Mutating a nanobody against a DUF1413 domain-containing protein

The target is a DUF1413 domain-containing protein from a Hyphomicrobiales bacterium.

Target sequence: MDQNETEKLRKAIAQRPEGQFHLSDLYGEEWDQICIGDKVKLGNAFQKAVASNEFENVEDTGEKHDGGRVYVKGGQD

Starting nanobody (both chains are numbered sequentially): QVQLVESGGGLVQPGGSLRLSCVDSRSIVSGAINNWYRQAPGKERELVAALYIRGVTVYADSVKGRFTISRDNAKNTVYLQMRDLKPEDTAVYYCNLDLVNSDEPNPWGQGTQVTVSS

Predicted complex (target, then binder):
């Protein structure tokens, strides 16, 4: 995942309230325009980036439901 | 069997503070999502605070800025520090562990009563 994509995702995360989310929530309606193969690549890349602490206050919960891996954004403080 | 024991509840005046503790007999606090729920009379149980495995915290809007969840892995204990308590915080408080991808049931405590009244 390149730096441009990383910054786009950081901005999308910043606009979200705290709580659980899926990667698809960060793309909104554009998610449905992405082919399955690219969705898998994005999912894997995002998971690795979260594990590498590239996204502040975001954690991989380790759970999967509603069609995808669940992440959590924490609140301010 | 896994057993969670809450303590630290009681009667307190508005504006007061309490610190709830939840002790895990099997030392699994650090490997689980640690939650505090509460249930007021006539209301549904609601999530108050969650501490995720790598340290991300989430709070109910009604307690943000007043409550702090934390853990001490050496003591197998999760805390809920409650400050600036209000009558609407009156409830039974329960701790819960989400054991993420485990075959074991998620354990719950028995609850500790918090009453905020002048």
């Amino acid at each position: 995942m390149d730096q441009n994509e990383t910054e786009k995702l950081r901005k999308a995360i910043a606009q979200r309230p705290e709580g659980q989310f899926h990667l698809s929530d960060l793309y909104g309606e554009e998610w449905d325009q992405i082919c399955i193969g690219d969705k898998v690549k994005l999912g894997n890349a995002f998971q690795k980036a979260v594990a590498s602490n590239e996204f502040e206050n975001v954690e991989d919960t380790g759970e999967k439901h509603d069609g995808g891996r669940v992440y959590v954004k924490g609140g301010q403080d | 069997q896994v057993q969670l024991v809450e303590s630290g509840g009681g009667l307190v005046q508005p504006g007061g503070s309490l610190r709830l503790s939840c002790v895990d007999s099997r030392s699994i606090v650090s490997g689980a999502i640690n939650n505090w729920y509460r249930q007021a009379p006539g209301k549904e149980r609601e999530l108050v605070a969650a501490l995720y495995i790598r340290g991300v915290t989430v709070y109910a809007d009604s307690v943000k800025g007043r409550f702090t969840i934390s853990r001490d892995n050496a003591k197998n204990t999760v805390y809920l520090q409650m400050r600036d308590l209000k009558p609407e915080d009156t409830a039974v408080y329960y701790c819960n562990l989400d054991l993420v991808n485990s075959d074991e049931p998620n354990p719950w405590g028995q609850g500790t009563q918090v009453t905020v009244s002048s």

All structures and outcomes here are computed predictions, and none comes from a measurement.

1. I53→M, in the nanobody's CDR2, underperforms the starting design in silico. I53 hydrogen bonds to target E59 through its backbone, and with methionine the model no longer places the nanobody reliably. Methionine offers the same backbone atoms, so the contacts don't explain the loss.

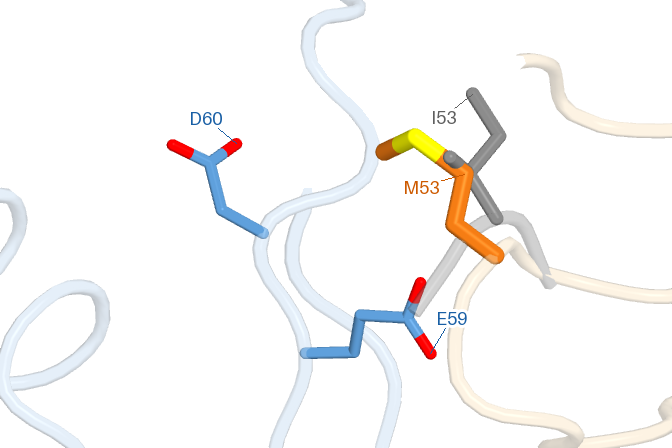
I53→M near target E59 and D60, with the old side chain in gray, the new one in orange and target residues in blue. Dashes in these pictures mark polar contacts in a single prediction; the text goes by what most predictions agree on, which may be fewer bonds.

2. Y59→R, in CDR2, raises computed binding and becomes the current lead. The tyrosine only grazes target E18 and D77. Arginine forms a salt bridge with D77 and a hydrogen bond to the backbone of target Q76, while its own backbone bonds to E18. A long, positive side chain plausibly suits the target's acidic C-terminal end. Nanobody D61 also no longer sits close to the like-charged E18.

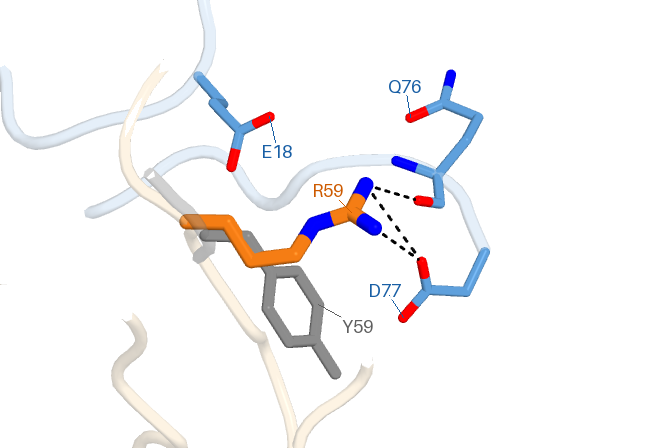
Y59→R with target E18, Q76 and D77.

3. R54→Q, in CDR2, is predicted to be severely damaging. R54 lies against target E59 and hydrogen bonds to it through the backbone, whereas the glutamine variant has no dependable docked position. Losing reach and positive charge beside an acidic residue may be the cause, though no salt bridge is modelled there.

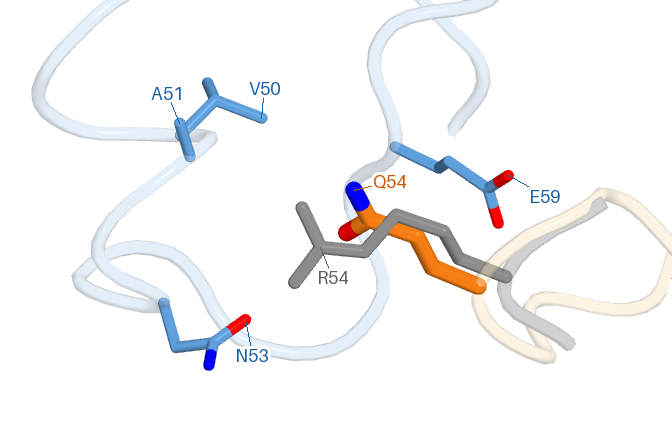
R54→Q with target V50, A51, N53 and E59.

4. With R59→H, computed binding goes down. Histidine keeps the backbone hydrogen bond to target E18 but loses both the salt bridge to D77 and the bond to Q76. It is shorter than arginine and mostly uncharged at neutral pH, which suggests that the gain in variant 2 comes from arginine's charged tip.

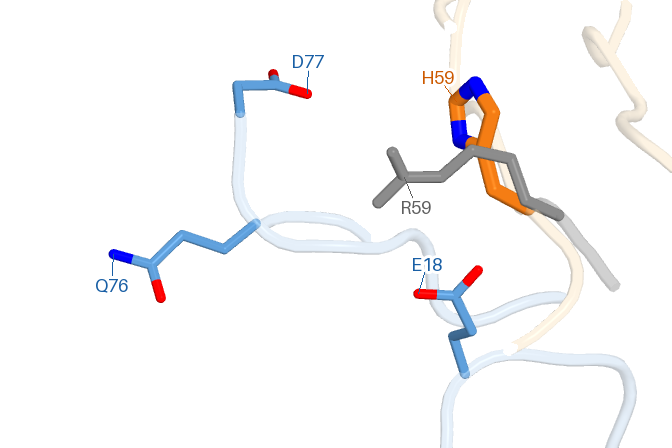
R59→H with target E18, Q76 and D77.

5. I53→K, T57→Y and D98→R together outperform the current lead in silico, and all three are carried forward. In CDR2, K53 makes the same backbone bond to target E59 as isoleucine. Y57 keeps threonine's backbone-to-backbone bond with target G75, rests against that glycine and adds hydrogen bonding to D77. In CDR3, R98 replaces a like-charge pairing with target E63 by a salt bridge. Nanobody G55 loses its backbone bond to E59. The new contacts at 57 and 98 look helpful, but this variant cannot divide the credit.

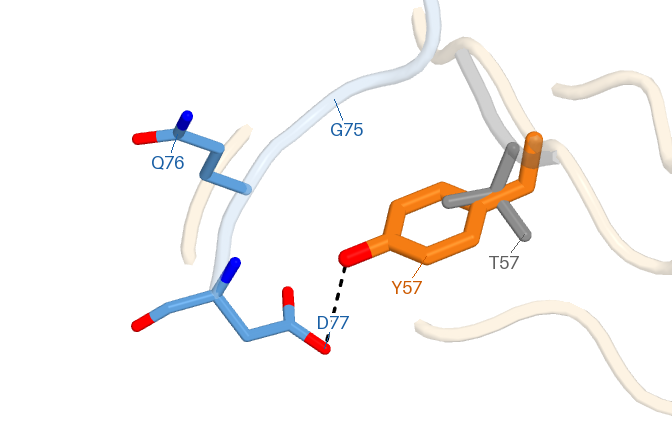
T57→Y with target G75, Q76 and D77.

6. Combining Y52→R, V56→A and Y57→I, all in CDR2, sends computed binding sharply down. In the current lead, Y52 hydrogen bonds to target Q20 and covers T61 and V72, while V56 nestles against target N57, V58, E59 and V72. The variant cannot be docked with confidence. It removes two aromatic rings and trims the valine, so lost packing is a reasonable guess, but no single mutation can be blamed.

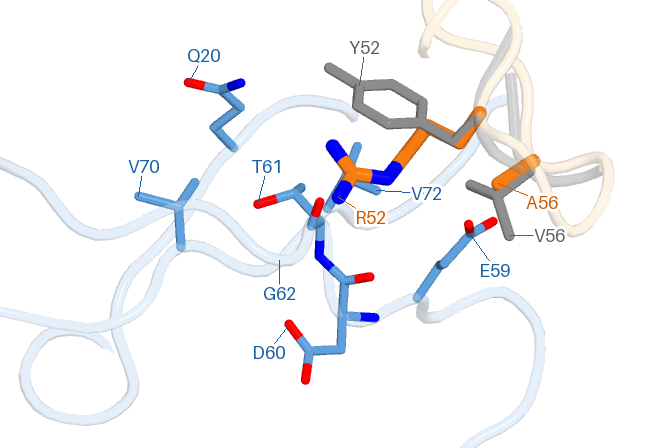
Y52→R and V56→A laid onto the earlier design's pose, with target Q20, E59, T61 and V72 among the residues drawn.

7. The set K53→L, V56→I and Y57→T underperforms in silico. L53 retains the backbone bond to target E59. I56 stays in much the same site as valine, trading contact with target V58 for G74. T57 keeps its backbone bond to target G75 but gives up the ring's packing and the hydrogen bonding to D77. That is the most visible loss, although the other two mutations may contribute.

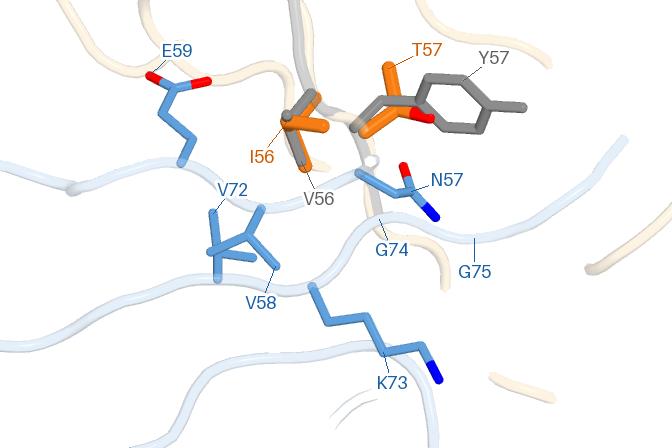
V56→I and Y57→T with target N57, V58, E59, V72, K73, G74 and G75.

8. Y52→K, R54→K and Y57→W are predicted to be very damaging as a group. The model finds no convincing arrangement of the complex, so there are no new contacts to inspect. Lysine at 52 lacks the flat ring that lies over target T61 and V72. At 54 it keeps the charge beside target E59 but lacks arginine's broad hydrogen-bonding tip, and tryptophan adds bulk by target G75. Any of these could matter.

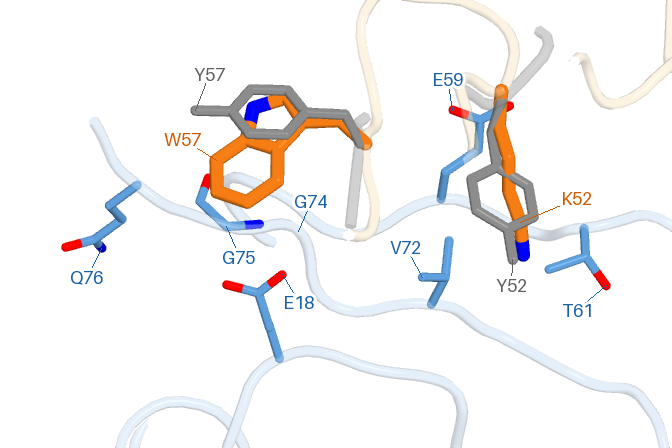
Y57→W and Y52→K laid onto the earlier design's pose, with target E59, T61, V72, G75 and Q76 among the residues drawn.

9. N106→D, in CDR3, leaves computed binding about where it is. Neither residue makes a lasting contact with the target, so the added negative charge probably sits too far away to matter. The current lead keeps N106.

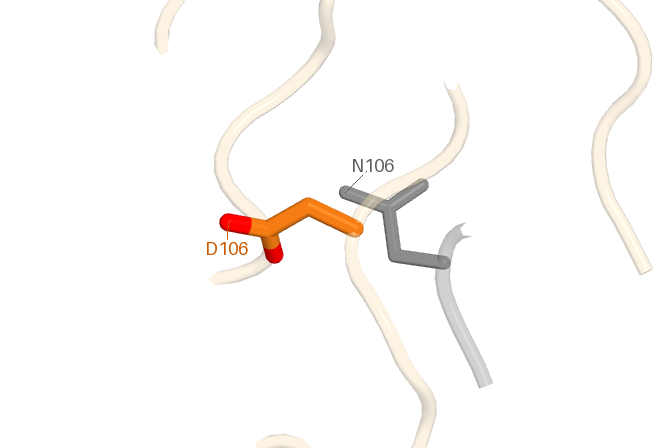
N106→D, with no target residue close enough to be drawn.

10. K53→I is predicted to be tolerated, with no real gain or loss. Both residues bond to target E59 through the backbone, and K53 stays in the current lead. Since this reverses one mutation from variant 5, that improvement probably comes from position 57, position 98 or both. Position 53 still isn't entirely free, given the methionine result.

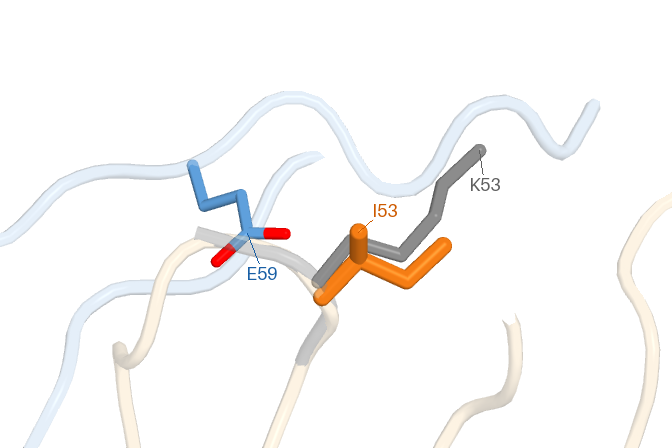
K53→I beside target E59.

11. G55→A, in CDR2, underperforms by a wide margin in silico. The glycine makes only slight contact with target E59, yet adding a methyl group leaves the model unsure where the nanobody sits. Glycine can adopt backbone angles that are unfavorable for other residues, so it may shape the turn that presents its neighbors to E59. A lack of room is also possible.

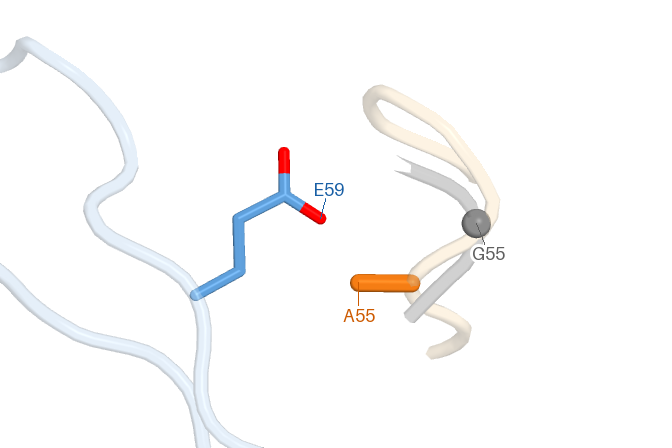
G55→A laid onto the earlier design's pose, beside target E59.

12. Computed binding falls with K53→H, R54→H and V58→H. H53 and H54 keep their backbone bonds to target E59, and H54 still lies against it. H58 makes fuller contact with target E18, G19 and V72, which the valine only skims, but nanobody V56 loses its backbone bond to E59. That loss, or the removal of positive charge near E59, may outweigh the extra packing. The mutations' separate effects are unknown.

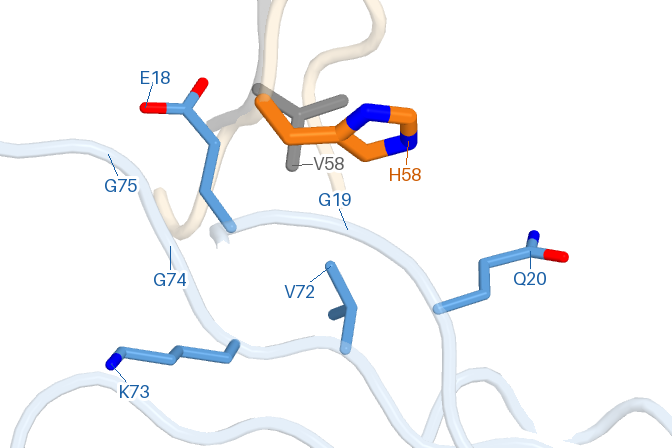
V58→H with target E18, G19, Q20, V72, K73, G74 and G75.

13. Y57→W performs about level with the current lead in silico and is not adopted. Tryptophan preserves the backbone bond to target G75 and spreads across G75, Q76 and D77, but drops tyrosine's hydrogen bonding to D77. Broader packing may compensate, or those bonds may be worth little. Because tryptophan is tolerated alone, suspicion in variant 8 shifts to the lysines at 52 and 54.

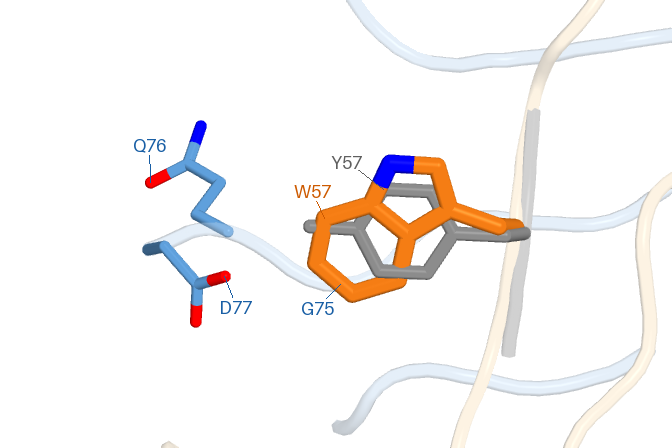
Y57→W with target G75, Q76 and D77.

14. Y57→F is predicted to be advantageous and becomes the current lead. Phenylalanine holds the backbone bond to target G75 and lies against G75 and Q76, with no hydrogen bond to D77. Tyrosine's hydroxyl is therefore dispensable in the model. A plain ring may fit this glycine-rich tail without the cost of stripping water from a polar group, though the contacts don't show why it beats the larger tryptophan.

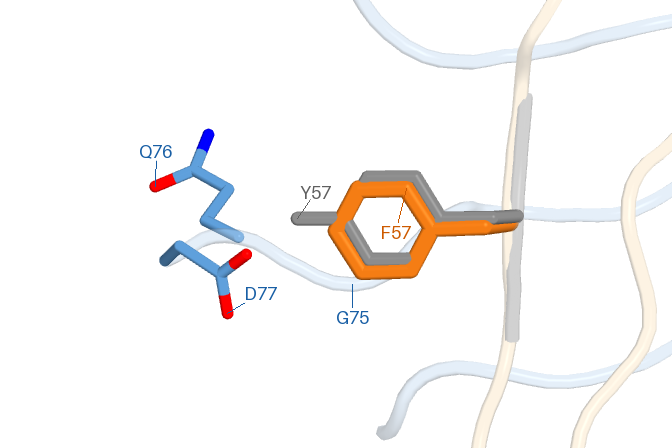
Y57→F with target G75, Q76 and D77.

15. With F57→T, R59→Y and R98→L, computed binding drops steeply. The mutations remove the ring on target G75 and Q76 along with the arginines that pair with target D77 and E63, and no trustworthy complex emerges. The direction agrees with variant 2, where arginine beats tyrosine at 59, but the share of each mutation here is unresolved.

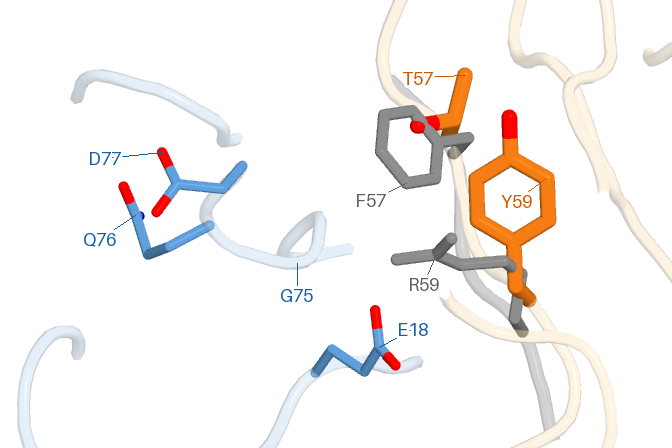
F57→T and R59→Y with target E18, G75, Q76 and D77.

16. V56→F is predicted to be highly damaging. Valine sits among target N57, E59 and V72, and with phenylalanine the model cannot settle on a binding mode. The site probably has too little room for a ring. Isoleucine, a smaller step up in size, does stay docked in variant 7, although that combination also underperforms.

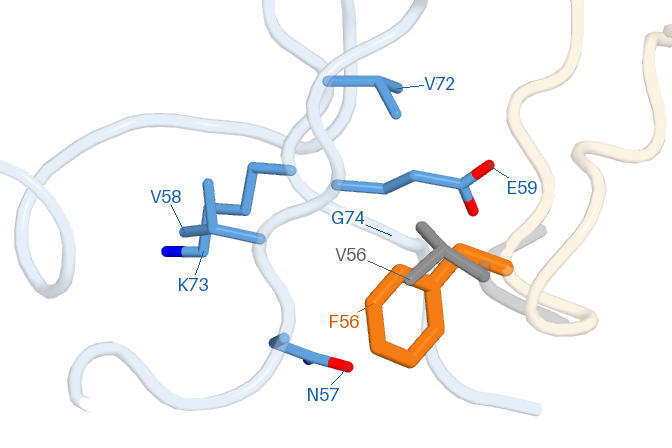
V56→F with target N57, V58, E59, V72, K73 and G74.

17. I33→S, in CDR1, makes little difference to computed binding. Isoleucine brushes target T61 and E63, while serine has no persistent contact. Nearby, nanobody R98 gains packing against E63 and V100 loses it. Position 33 seems peripheral, and the current lead keeps isoleucine.

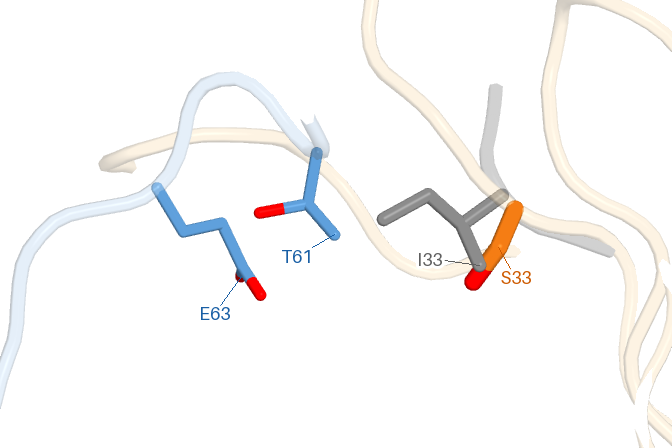
I33→S with target T61 and E63.

The best design overall is variant 14, which carries I53→K, T57→F, Y59→R and D98→R. It far outperforms the starting nanobody in silico, and its predicted interface is moderately confident.

Final sequence: QVQLVESGGGLVQPGGSLRLSCVDSRSIVSGAINNWYRQAPGKERELVAALYKRGVFVRADSVKGRFTISRDNAKNTVYLQMRDLKPEDTAVYYCNLRLVNSDEPNPWGQGTQVTVSS

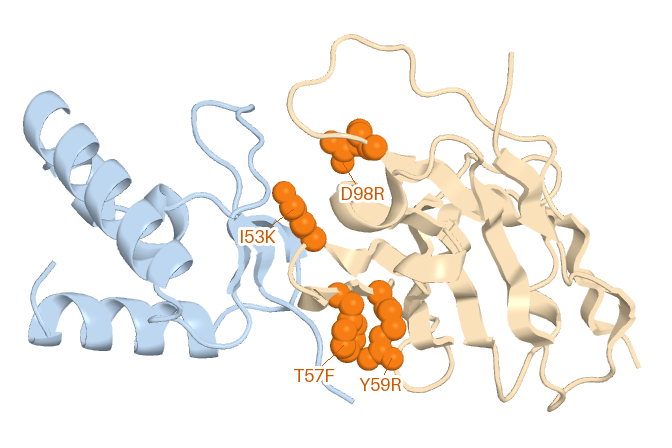
The final complex, with the target in pale blue, the nanobody in pale orange and the side chains that differ from the start as orange spheres.

The predictions favor an interface carried mainly by CDR2. At its center, nanobody K53 and R54 make backbone hydrogen bonds to target E59, and in the final model R54 also bonds to target N53 and the backbone of A51. The favored residues here are arginine at 54, glycine at 55 and a compact valine at 56, against target V72. Position 53 takes lysine or isoleucine about equally well. Y52 is worth keeping for its contacts with target Q20, T61 and V72, although it is only ever changed alongside other residues.

Along the target's C-terminal tail, the model prefers an aromatic ring at nanobody position 57, with phenylalanine ahead of tyrosine and tryptophan. It also favors positive side chains facing the surrounding acids. R59 with target D77 is the best-supported pairing, while R98 with target E63 is never tested alone. Framework K64 pairs with target E18 and CDR3 V100 rests on target G62 and E63, but neither is mutated.

The predictions argue against methionine at nanobody position 53, glutamine at 54, even a small side chain at 55, a bulky ring at 56, and histidine or tyrosine at 59. The mutations tried at 33 and 106, at the edge of the interface or beyond it, bring no computed benefit.